# Side-chain changes in a minibinder against a bacterial acetyltransferase

Our target was a bacterial GCN5-related N-acetyltransferase, with this sequence: MSQTATRKFTLDESKEFANAVEQKIAEFNWQQWEVSERLPLGLKLESETGELLAGFSARTFGNWLQIDNLWVSESLRGQSIGAQLLTEAESIAIERGCIYAILDTLNFQARPFYEARGYTLQWTQEAYPKTGCKYFMVKHLTE

The starting design was a minibinder of 76 residues: MKIYVVITEEVFEAEIRRWMSRYGSRLTPESQKELRQIIIDFGDEAIRQGKRAEREEWQEFMKRAEEFLKRNARGF

Here is the predicted structure of the unmutated complex.
């Protein structure tokens, strides 16, 4: 039986280590990918005094709009502000060359809102974090 | 109340790179500088307004850039 040098694995829970590993993967991925950067896409609604009343945050990457957050303050519910933000963001993404949009949303959040606007459920992450679930949804922007 | 496009320095610099990467080779060096200046003028105003632009201002910027490209870019 050959004696192989024992590899020693150490536990490192630091954010610095996690970031370092992420950077290694990023370096590899950027060598492979056809596009050179993700582009932030943010939209907001502010009061006259600068208070944030609604916001949309996302990134575009090649063909894809990756939606991260859509929030509308309680005081503006029922005024279609979320739909306006989403429509404007999709328009900007299309101008950038995006064909698809993707998001995830929790079972108690906004699935019906997105379904009404052409997003379709692709996969459900069950038991998330324990008894709920997370929905992954996609829309074809150019159709 | 109006919907604003968020314009940070990082987003703005990325937009300049995207425009130059997509269209730069179709332009003379002088036209590249002029397109870059159109983008810079928009970004500087957005920064003065609190790192934001109204959707209509964004659309007008896009229209100005497109009209410039139609007049100055090969094959546009």
């Amino acid at each position: 039986m050959s004696q192989t040098a024992t590899r020693k694995f150490t536990l490192d829970e630091s954010k610095e280590f996690a970031n370092a590993v992420e950077q290694k993967i990023a370096e590899f991925n950027w060598q492979q990918w056809e596009v050179s950067e993700r582009l932030p896409l943010g939209l907001k609604l502010e009061s006259e005094t600068g208070e944030l009343l609604a916001g949309f945050s996302a990134r575009t990457f090649g063909n894809w709009l990756q939606i991260d957050n859509l929030w509308v303050s309680e005081s503006l519910r029922g005024q279609s502000i979320g739909a306006q933000l989403l429509t404007e963001a999709e328009s900007i993404a299309i101008e950038r060359g995006c064909i698809y949009a993707i998001l995830d949303t929790l079972n108690f959040q906004a699935r019906p809102f997105y379904e009404a606007r052409g997003y379709t459920l692709q996969w459900t992450q069950e038991a998330y974090p324990k008894t709920g679930c997370k929905y992954f949804m996609v829309k074809h922007l150019t159709e | 109340m109006k919907i604003y496009v968020v314009i940070t320095e990082e987003v703005f610099e990325a937009e300049i790179r995207r425009w130059m990467s997509r269209y730069g080779s179709r332009l003379t060096p002088e036209s590249q500088k002029e397109l870059r200046q159109i983008i810079i003028d928009f970004g500087d105003e957005a920064i003065r307004q609190g790192k934001r632009a109204e959707r209509e201002e964004w659309q007008e910027f896009m229209k100005r850039a497109e009209e410039f490209l139609k007049r100055n870019a090969r094959g546009f």

Let's begin with the site. On the target, a strand presented Leu39, Pro40 and the stretch from Gly42 to Glu46, just after a loop carrying Ser36 and Glu37. A nearby helix supplied Gln84, Leu85, Glu88, Ile92, Glu95 and Arg96, mixing hydrophobic surface with charged groups.

Every structure here was predicted, and every outcome was inferred from those predictions, with nothing measured. Each candidate was made from the best design so far, called the reference, and compared with it. Mutations always refer to the binder.

## 1. Ile3Asp

The starting design had no reliable placement on the target, so its loop residue Ile3 had no assignable contacts. With Ile3Asp, the candidate ranked lower. Its placement was also uncertain, leaving no contacts to explain the cost of trading a hydrophobic side chain for a charge.

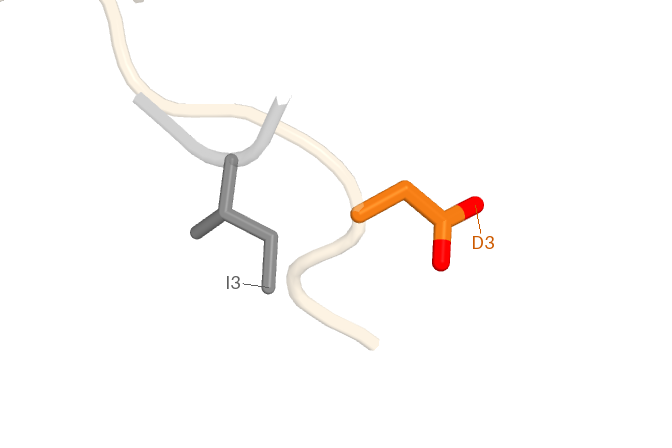
Ile3Asp, with the old binder laid onto the new pose, the old side chain gray and the new one orange; target residues, blue in close-ups, are too distant to appear here. Each close-up shows one of several predicted models, with close polar atoms joined by dashes; the text goes by what most predictions agree on, which may be fewer bonds.

## 2. Val6Ser

Val6Ser put a small polar residue in the binder's first strand, where valine's partners were likewise unknown. The predicted effect was negative, and no dependable pose emerged. Serine favors strands less than valine and offers less hydrophobic surface, either of which may have mattered.

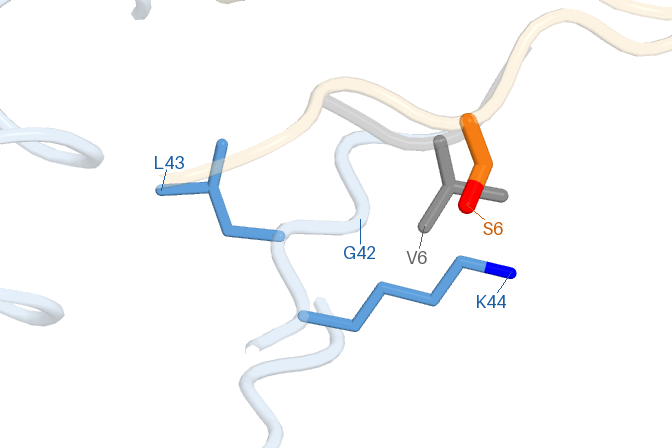
Val6Ser, shown with target residues Gly42, Leu43 and Lys44.

## 3. Trp58Tyr + Glu66Lys

In the binder's third helix, Trp58Tyr + Glu66Lys shrank an aromatic side chain and reversed a charge, at positions with no established contacts. This candidate outperformed the start in silico and became the reference.

Now there was a credible pose: Tyr58 rested against the target's Ile92, and Lys66 formed a salt bridge with its Glu95. Lysine plausibly replaced repulsion with attraction, while tyrosine may have fitted Ile92 more comfortably. Since the mutations arrived together, neither could take sole credit.

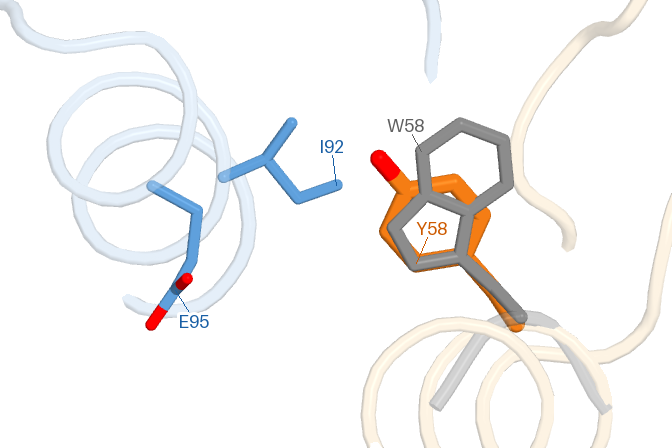
Trp58Tyr, shown with target residues Ile92 and Glu95.

## 4. Val6Tyr + Tyr58Met

In the new reference, Val6 made a backbone hydrogen bond with the target's Gly42 and nestled against Gly42, Leu43 and Lys44, while Tyr58 covered its Ile92. With Val6Tyr + Tyr58Met, the modelled interface deteriorated sharply.

The binder could no longer be placed reliably. Tyrosine may have crowded the target strand, and flexible methionine may have been a poor substitute for a ring, but the two effects could not be separated.

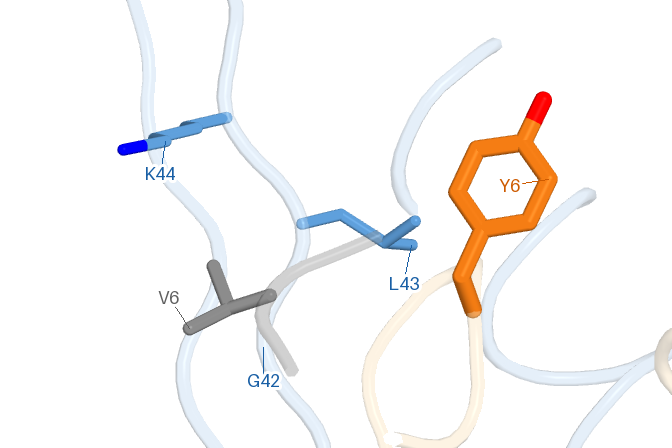
Val6Tyr, with the variant laid onto the earlier design's pose beside target residues Gly42, Leu43 and Lys44.

## 5. Lys2Arg

Lys2Arg exchanged positive side chains at a loop position whose backbone was hydrogen-bonded to that of the target's Glu46. The ranking hardly moved, so the reference stayed. Arginine kept the bond, as one might expect of a main-chain contact, and a new hydrogen bond from binder Gln59 to target Glu88 brought no evident benefit.

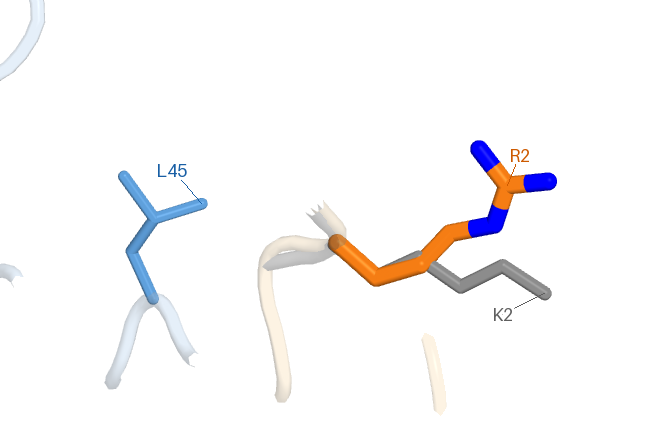
Lys2Arg, shown with target residue Leu45.

## 6. Val6Ser

Val6Ser came up again, this time in a reference where valine lay along the target's Gly42, Leu43 and Lys44. The candidate ranked far lower and lost its well-defined pose. Serine can make the same backbone hydrogen bond, so the side chain probably mattered: compact, branched valine both supports a strand and fills the space beside it.

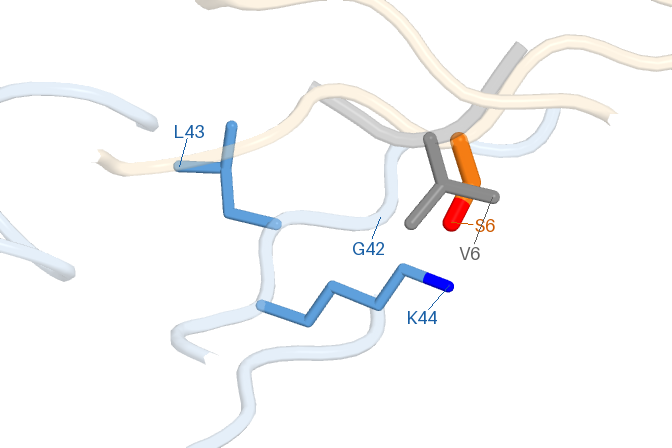
Val6Ser beside the target's Gly42, Leu43 and Lys44.

## 7. Arg55Ala

Arg55, in the binder's third helix, leaned against the target's Glu88 and formed a salt bridge with it. Arg55Ala was expected to reduce affinity greatly. No trustworthy pose remained. The mutation removed both charge and bulk, and one possible reading was that a lone methyl group left this part of the target helix uncovered.

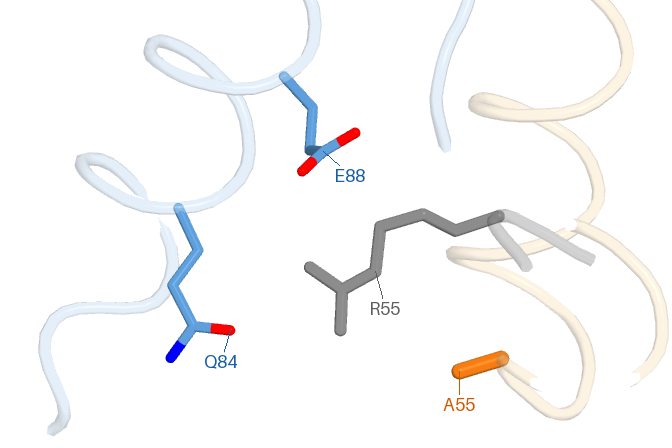
Arg55Ala, with the variant laid onto the earlier design's pose near target residues Gln84 and Glu88.

## 8. Gln59Leu + Lys66Ala

On the same binder helix, Gln59 only grazed the target's Glu88, whereas Lys66 paired with its Glu95. Gln59Leu + Lys66Ala underperformed in silico and was dropped.

Leu59 merely brushed the target's Ile92 and Glu95, and Ala66 had no consistent partner. Binder Val5 also lost its packing with target Ile92, as did Val6 with Leu43. The missing salt bridge was a plausible cause, although neither mutation was tested alone.

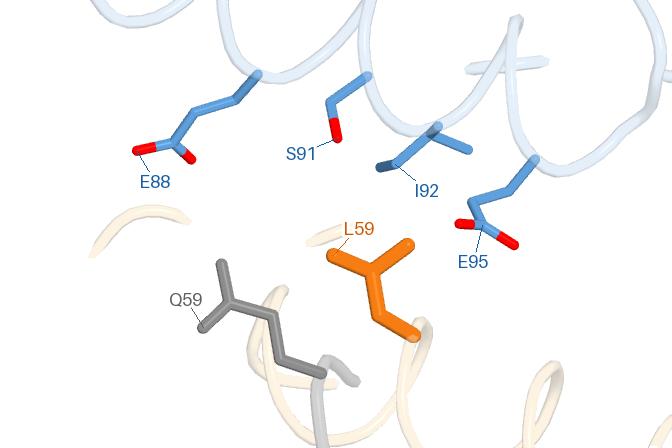
Gln59Leu, shown with target residues Glu88, Ser91, Ile92 and Glu95.

## 9. Arg17Gly + Arg18Ala

Over in the binder's first helix, Arg17 formed a salt bridge with the target's Glu37, and Arg18 lay against its Arg96. The predicted effect of Arg17Gly + Arg18Ala was neutral, and the pair was not kept.

Gly17 scarcely reached Glu37, but Ala18 settled against it. Elsewhere, binder Ile3, Ser21 and Arg55 gained contacts with target Leu43, Ser36 and Ser91, respectively, while Val5 lost Ile92. Either the arginines contributed little, or these shifts compensated for them.

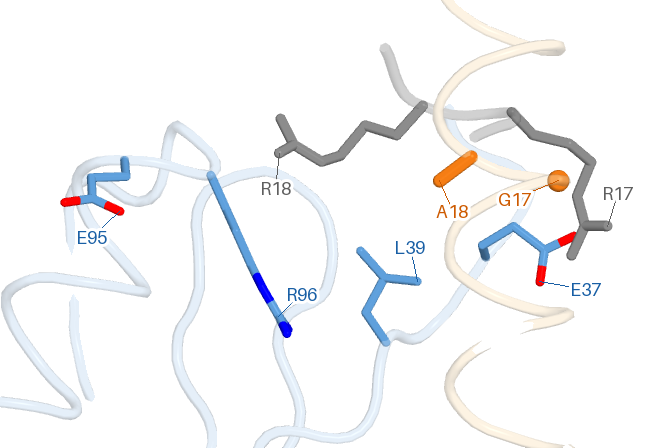
Arg17Gly + Arg18Ala, shown with target residues Glu37, Leu39, Glu95 and Arg96.

## 10. Tyr4Phe + Glu15Asp

The binder's strand residue Tyr4 met target Lys44 through packing and a backbone hydrogen bond. Glu15, in its first helix, touched target Leu39 and formed a salt bridge with Arg96. Tyr4Phe + Glu15Asp ranked about level with the reference, which stayed in place.

Phe4 kept both contacts and added packing with target Glu46, while the shorter Asp15 lost the salt bridge and only skimmed Leu39. Binder Val6 also slipped off target Leu43. New hydrogen bonds from binder Met1 and Gln59 to target Glu48 and Glu88 may have offset the losses.

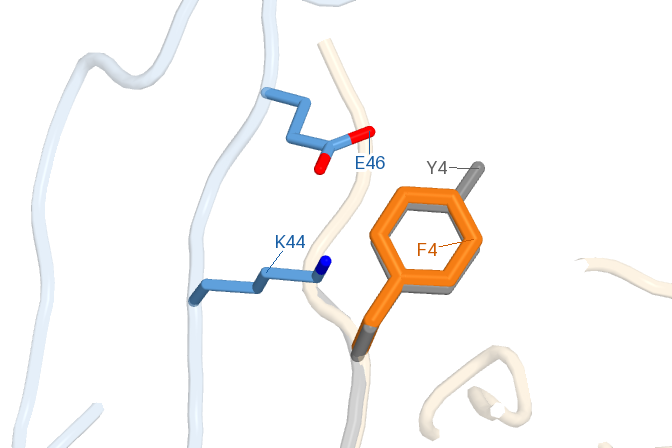
Tyr4Phe, shown with target residues Lys44 and Glu46.

## 11. Val5Ile

Val5, in the binder's first strand, touched both Leu43 on the target strand and Ile92 on the target helix. Val5Ile left the modelled interface essentially unchanged and was not retained. Isoleucine reached the same partners, suggesting room for an extra carbon but little reward for it.

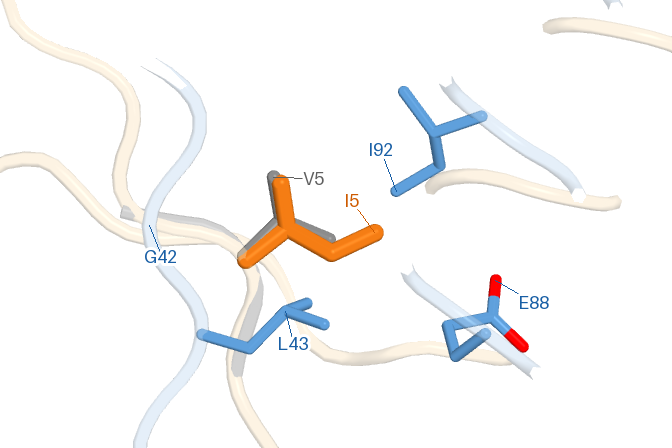
Val5Ile among target residues Gly42, Leu43, Glu88 and Ile92.

## 12. Arg22Asp

Arg22Asp reversed a charge in the binder's first helix, where arginine made only glancing contact with the target's Glu95, Arg96 and Gly97. No real change in affinity was predicted, and the reference stood. Aspartate found no lasting partner, consistent with a position on the fringe of the interface.

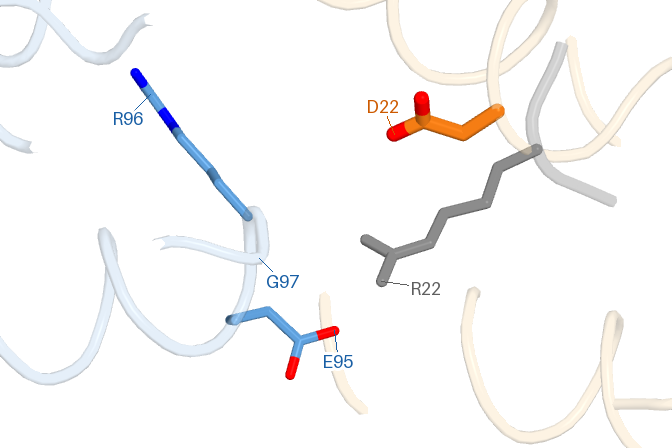
Arg22Asp, shown with target residues Glu95, Arg96 and Gly97.

## 13. Arg55Leu

Arg55Leu placed a hydrophobic residue where arginine had both packed against and charge-paired with the target's Glu88. The modelled interface improved, and this candidate became the reference.

Leu55 kept the packing without the salt bridge. Binder Met1 and Gln59 gained hydrogen bonds to target Glu48 and Glu88, and binder Ile3 met target Gln84, though Val6 lost Leu43. Recall alanine at this position: taken together, the results suggested that bulk mattered more than charge. Leucine suits a helix and can cover the nonpolar stem of a glutamate.

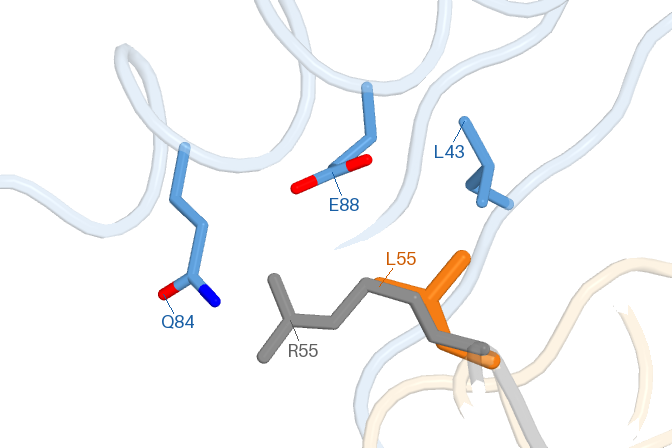
Arg55Leu, shown with target residues Leu43, Gln84 and Glu88.

## 14. Lys2Met + Arg52Tyr

Lys2Met + Arg52Tyr changed two partners of the target's Glu46. Lys2 bonded to it through the backbone, while Arg52, in the binder's second strand, formed a salt bridge with it and lay against target Lys44. The predicted effect was strongly negative, and the pair was discarded.

With the pose now uncertain, no new contacts could be assigned. Losing the Arg52 salt bridge was a reasonable suspect, since methionine can still make a backbone bond, but this pair could not prove it.

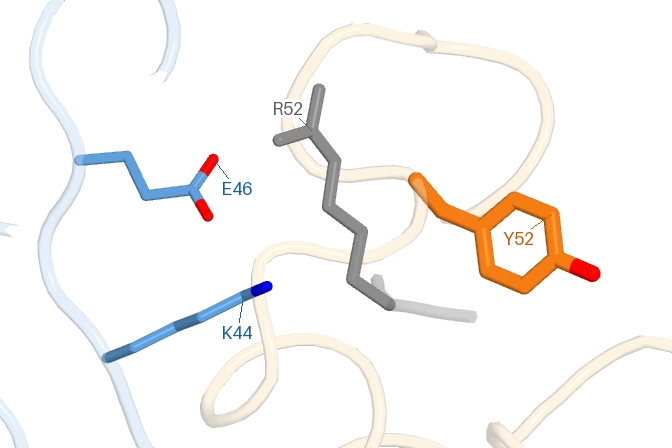
Arg52Tyr, with the variant laid onto the earlier design's pose beside target residues Lys44 and Glu46.

## 15. Arg18Trp

In the current reference, Arg18 of the binder's first helix rested on the target's Leu39 and Arg96 and hydrogen-bonded to the latter's backbone. Arg18Trp ranked far higher and was carried forward.

Trp18 spread across the target's Glu37, Leu39 and Arg96. Binder Ile3 gained packing with target Leu43 and Leu45, as did Glu15 with Leu39, although binder Met1 and Lys2 lost backbone hydrogen bonds and Tyr4 moved off target Glu46. The broad ring probably covered this patch more fully than arginine or alanine could. Charge removal alone seemed a weaker explanation, since the earlier pair containing alanine had brought no gain.

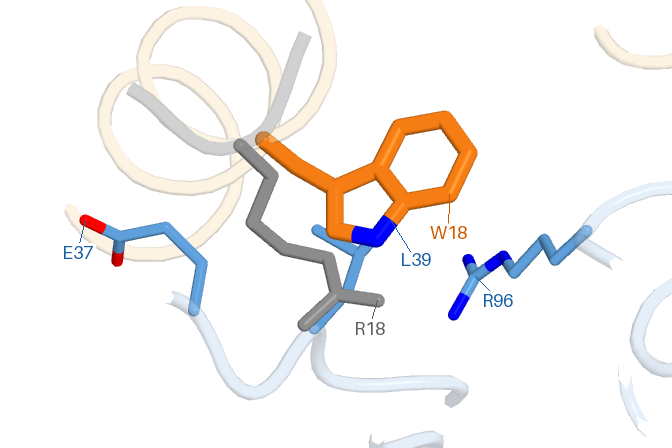
Arg18Trp, with the old binder laid onto the new pose beside target residues Glu37, Leu39 and Arg96.

## 16. Met1Ile

At the binder's N-terminus, the loop residue Met1 sat against the target's Leu45 and Leu76. Met1Ile performed much like the reference in silico and was not adopted. Isoleucine kept Leu45 and exchanged Leu76 for the target's Ile81, apparently trading one hydrophobic contact for a comparable one.

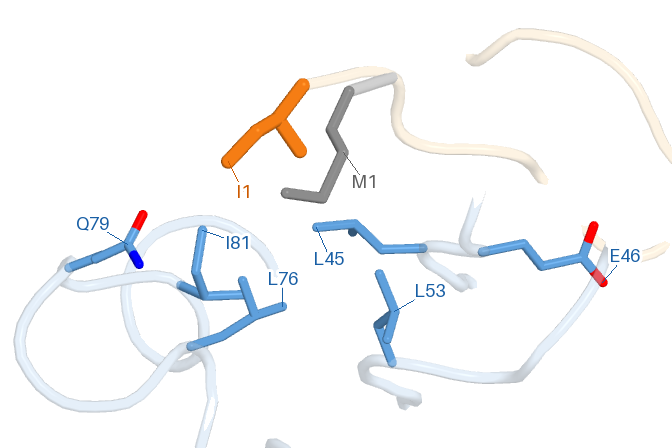
Met1Ile, shown with target residues including Leu45, Leu53, Leu76 and Ile81.

## 17. Tyr4Phe

Tyr4Phe, now on its own, removed the hydroxyl from a strand residue that packed against target Lys44 and bonded to its backbone. The predicted effect was negligible, leaving the reference in place. Phenylalanine preserved both interactions, so the hydroxyl appeared dispensable.

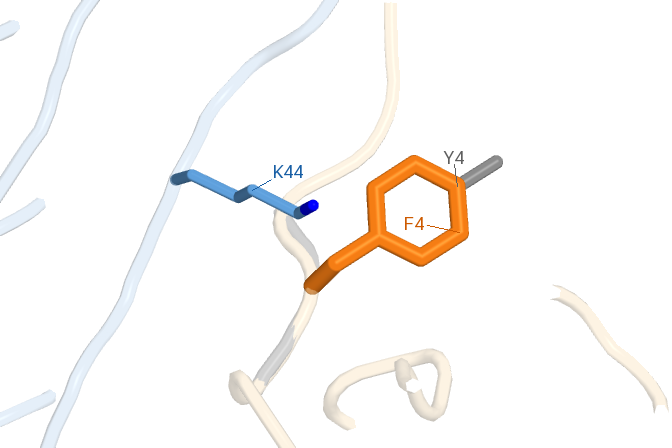
Tyr4Phe, shown with target residue Lys44.

## What this target wants from a binder

The best design overall was candidate 15, which carried Arg18Trp + Arg55Leu + Trp58Tyr + Glu66Lys. It ranked far higher than the start and had a confidently predicted interface.

Here is its sequence: MKIYVVITEEVFEAEIRWWMSRYGSRLTPESQKELRQIIIDFGDEAIRQGKRAELEEYQEFMKRAKEFLKRNARGF

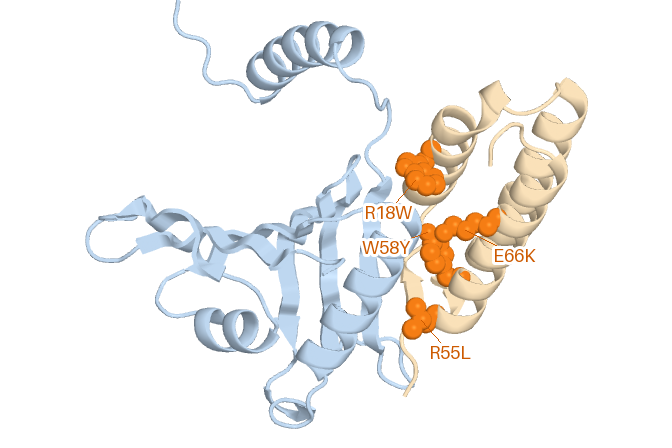
The whole final complex, with the target pale blue, the binder pale orange and the side chains that differ from the start as orange spheres.

So what did the predictions favor? First, they favored a binder strand paired with the target's, through backbone bonds from positions 4 and 6 to Lys44 and Gly42. Valine was preferred at 6, while tyrosine or phenylalanine served at 4, and valine or isoleucine at 5. Hydrophobic residues at 1 and 3 covered nearby target leucines.

Second, they favored substantial side chains against the target helix: tryptophan at 18, reaching from Arg96 across to Leu39 and Glu37, and leucine at 55 against Glu88. Binder Tyr58 and Met62 covered target Ile92. Around this packing, binder Lys66, Arg52, Glu15 and Arg17 formed salt bridges with target Glu95, Glu46, Arg96 and Glu37, respectively, although the last two bridges appeared replaceable.

Finally, the predictions argued against aspartate at binder position 3, serine at 6 and alanine at 55. With less certainty, because the mutations came in pairs, they also discouraged a bulky ring at 6 and the loss of Arg52, Tyr58 or Lys66.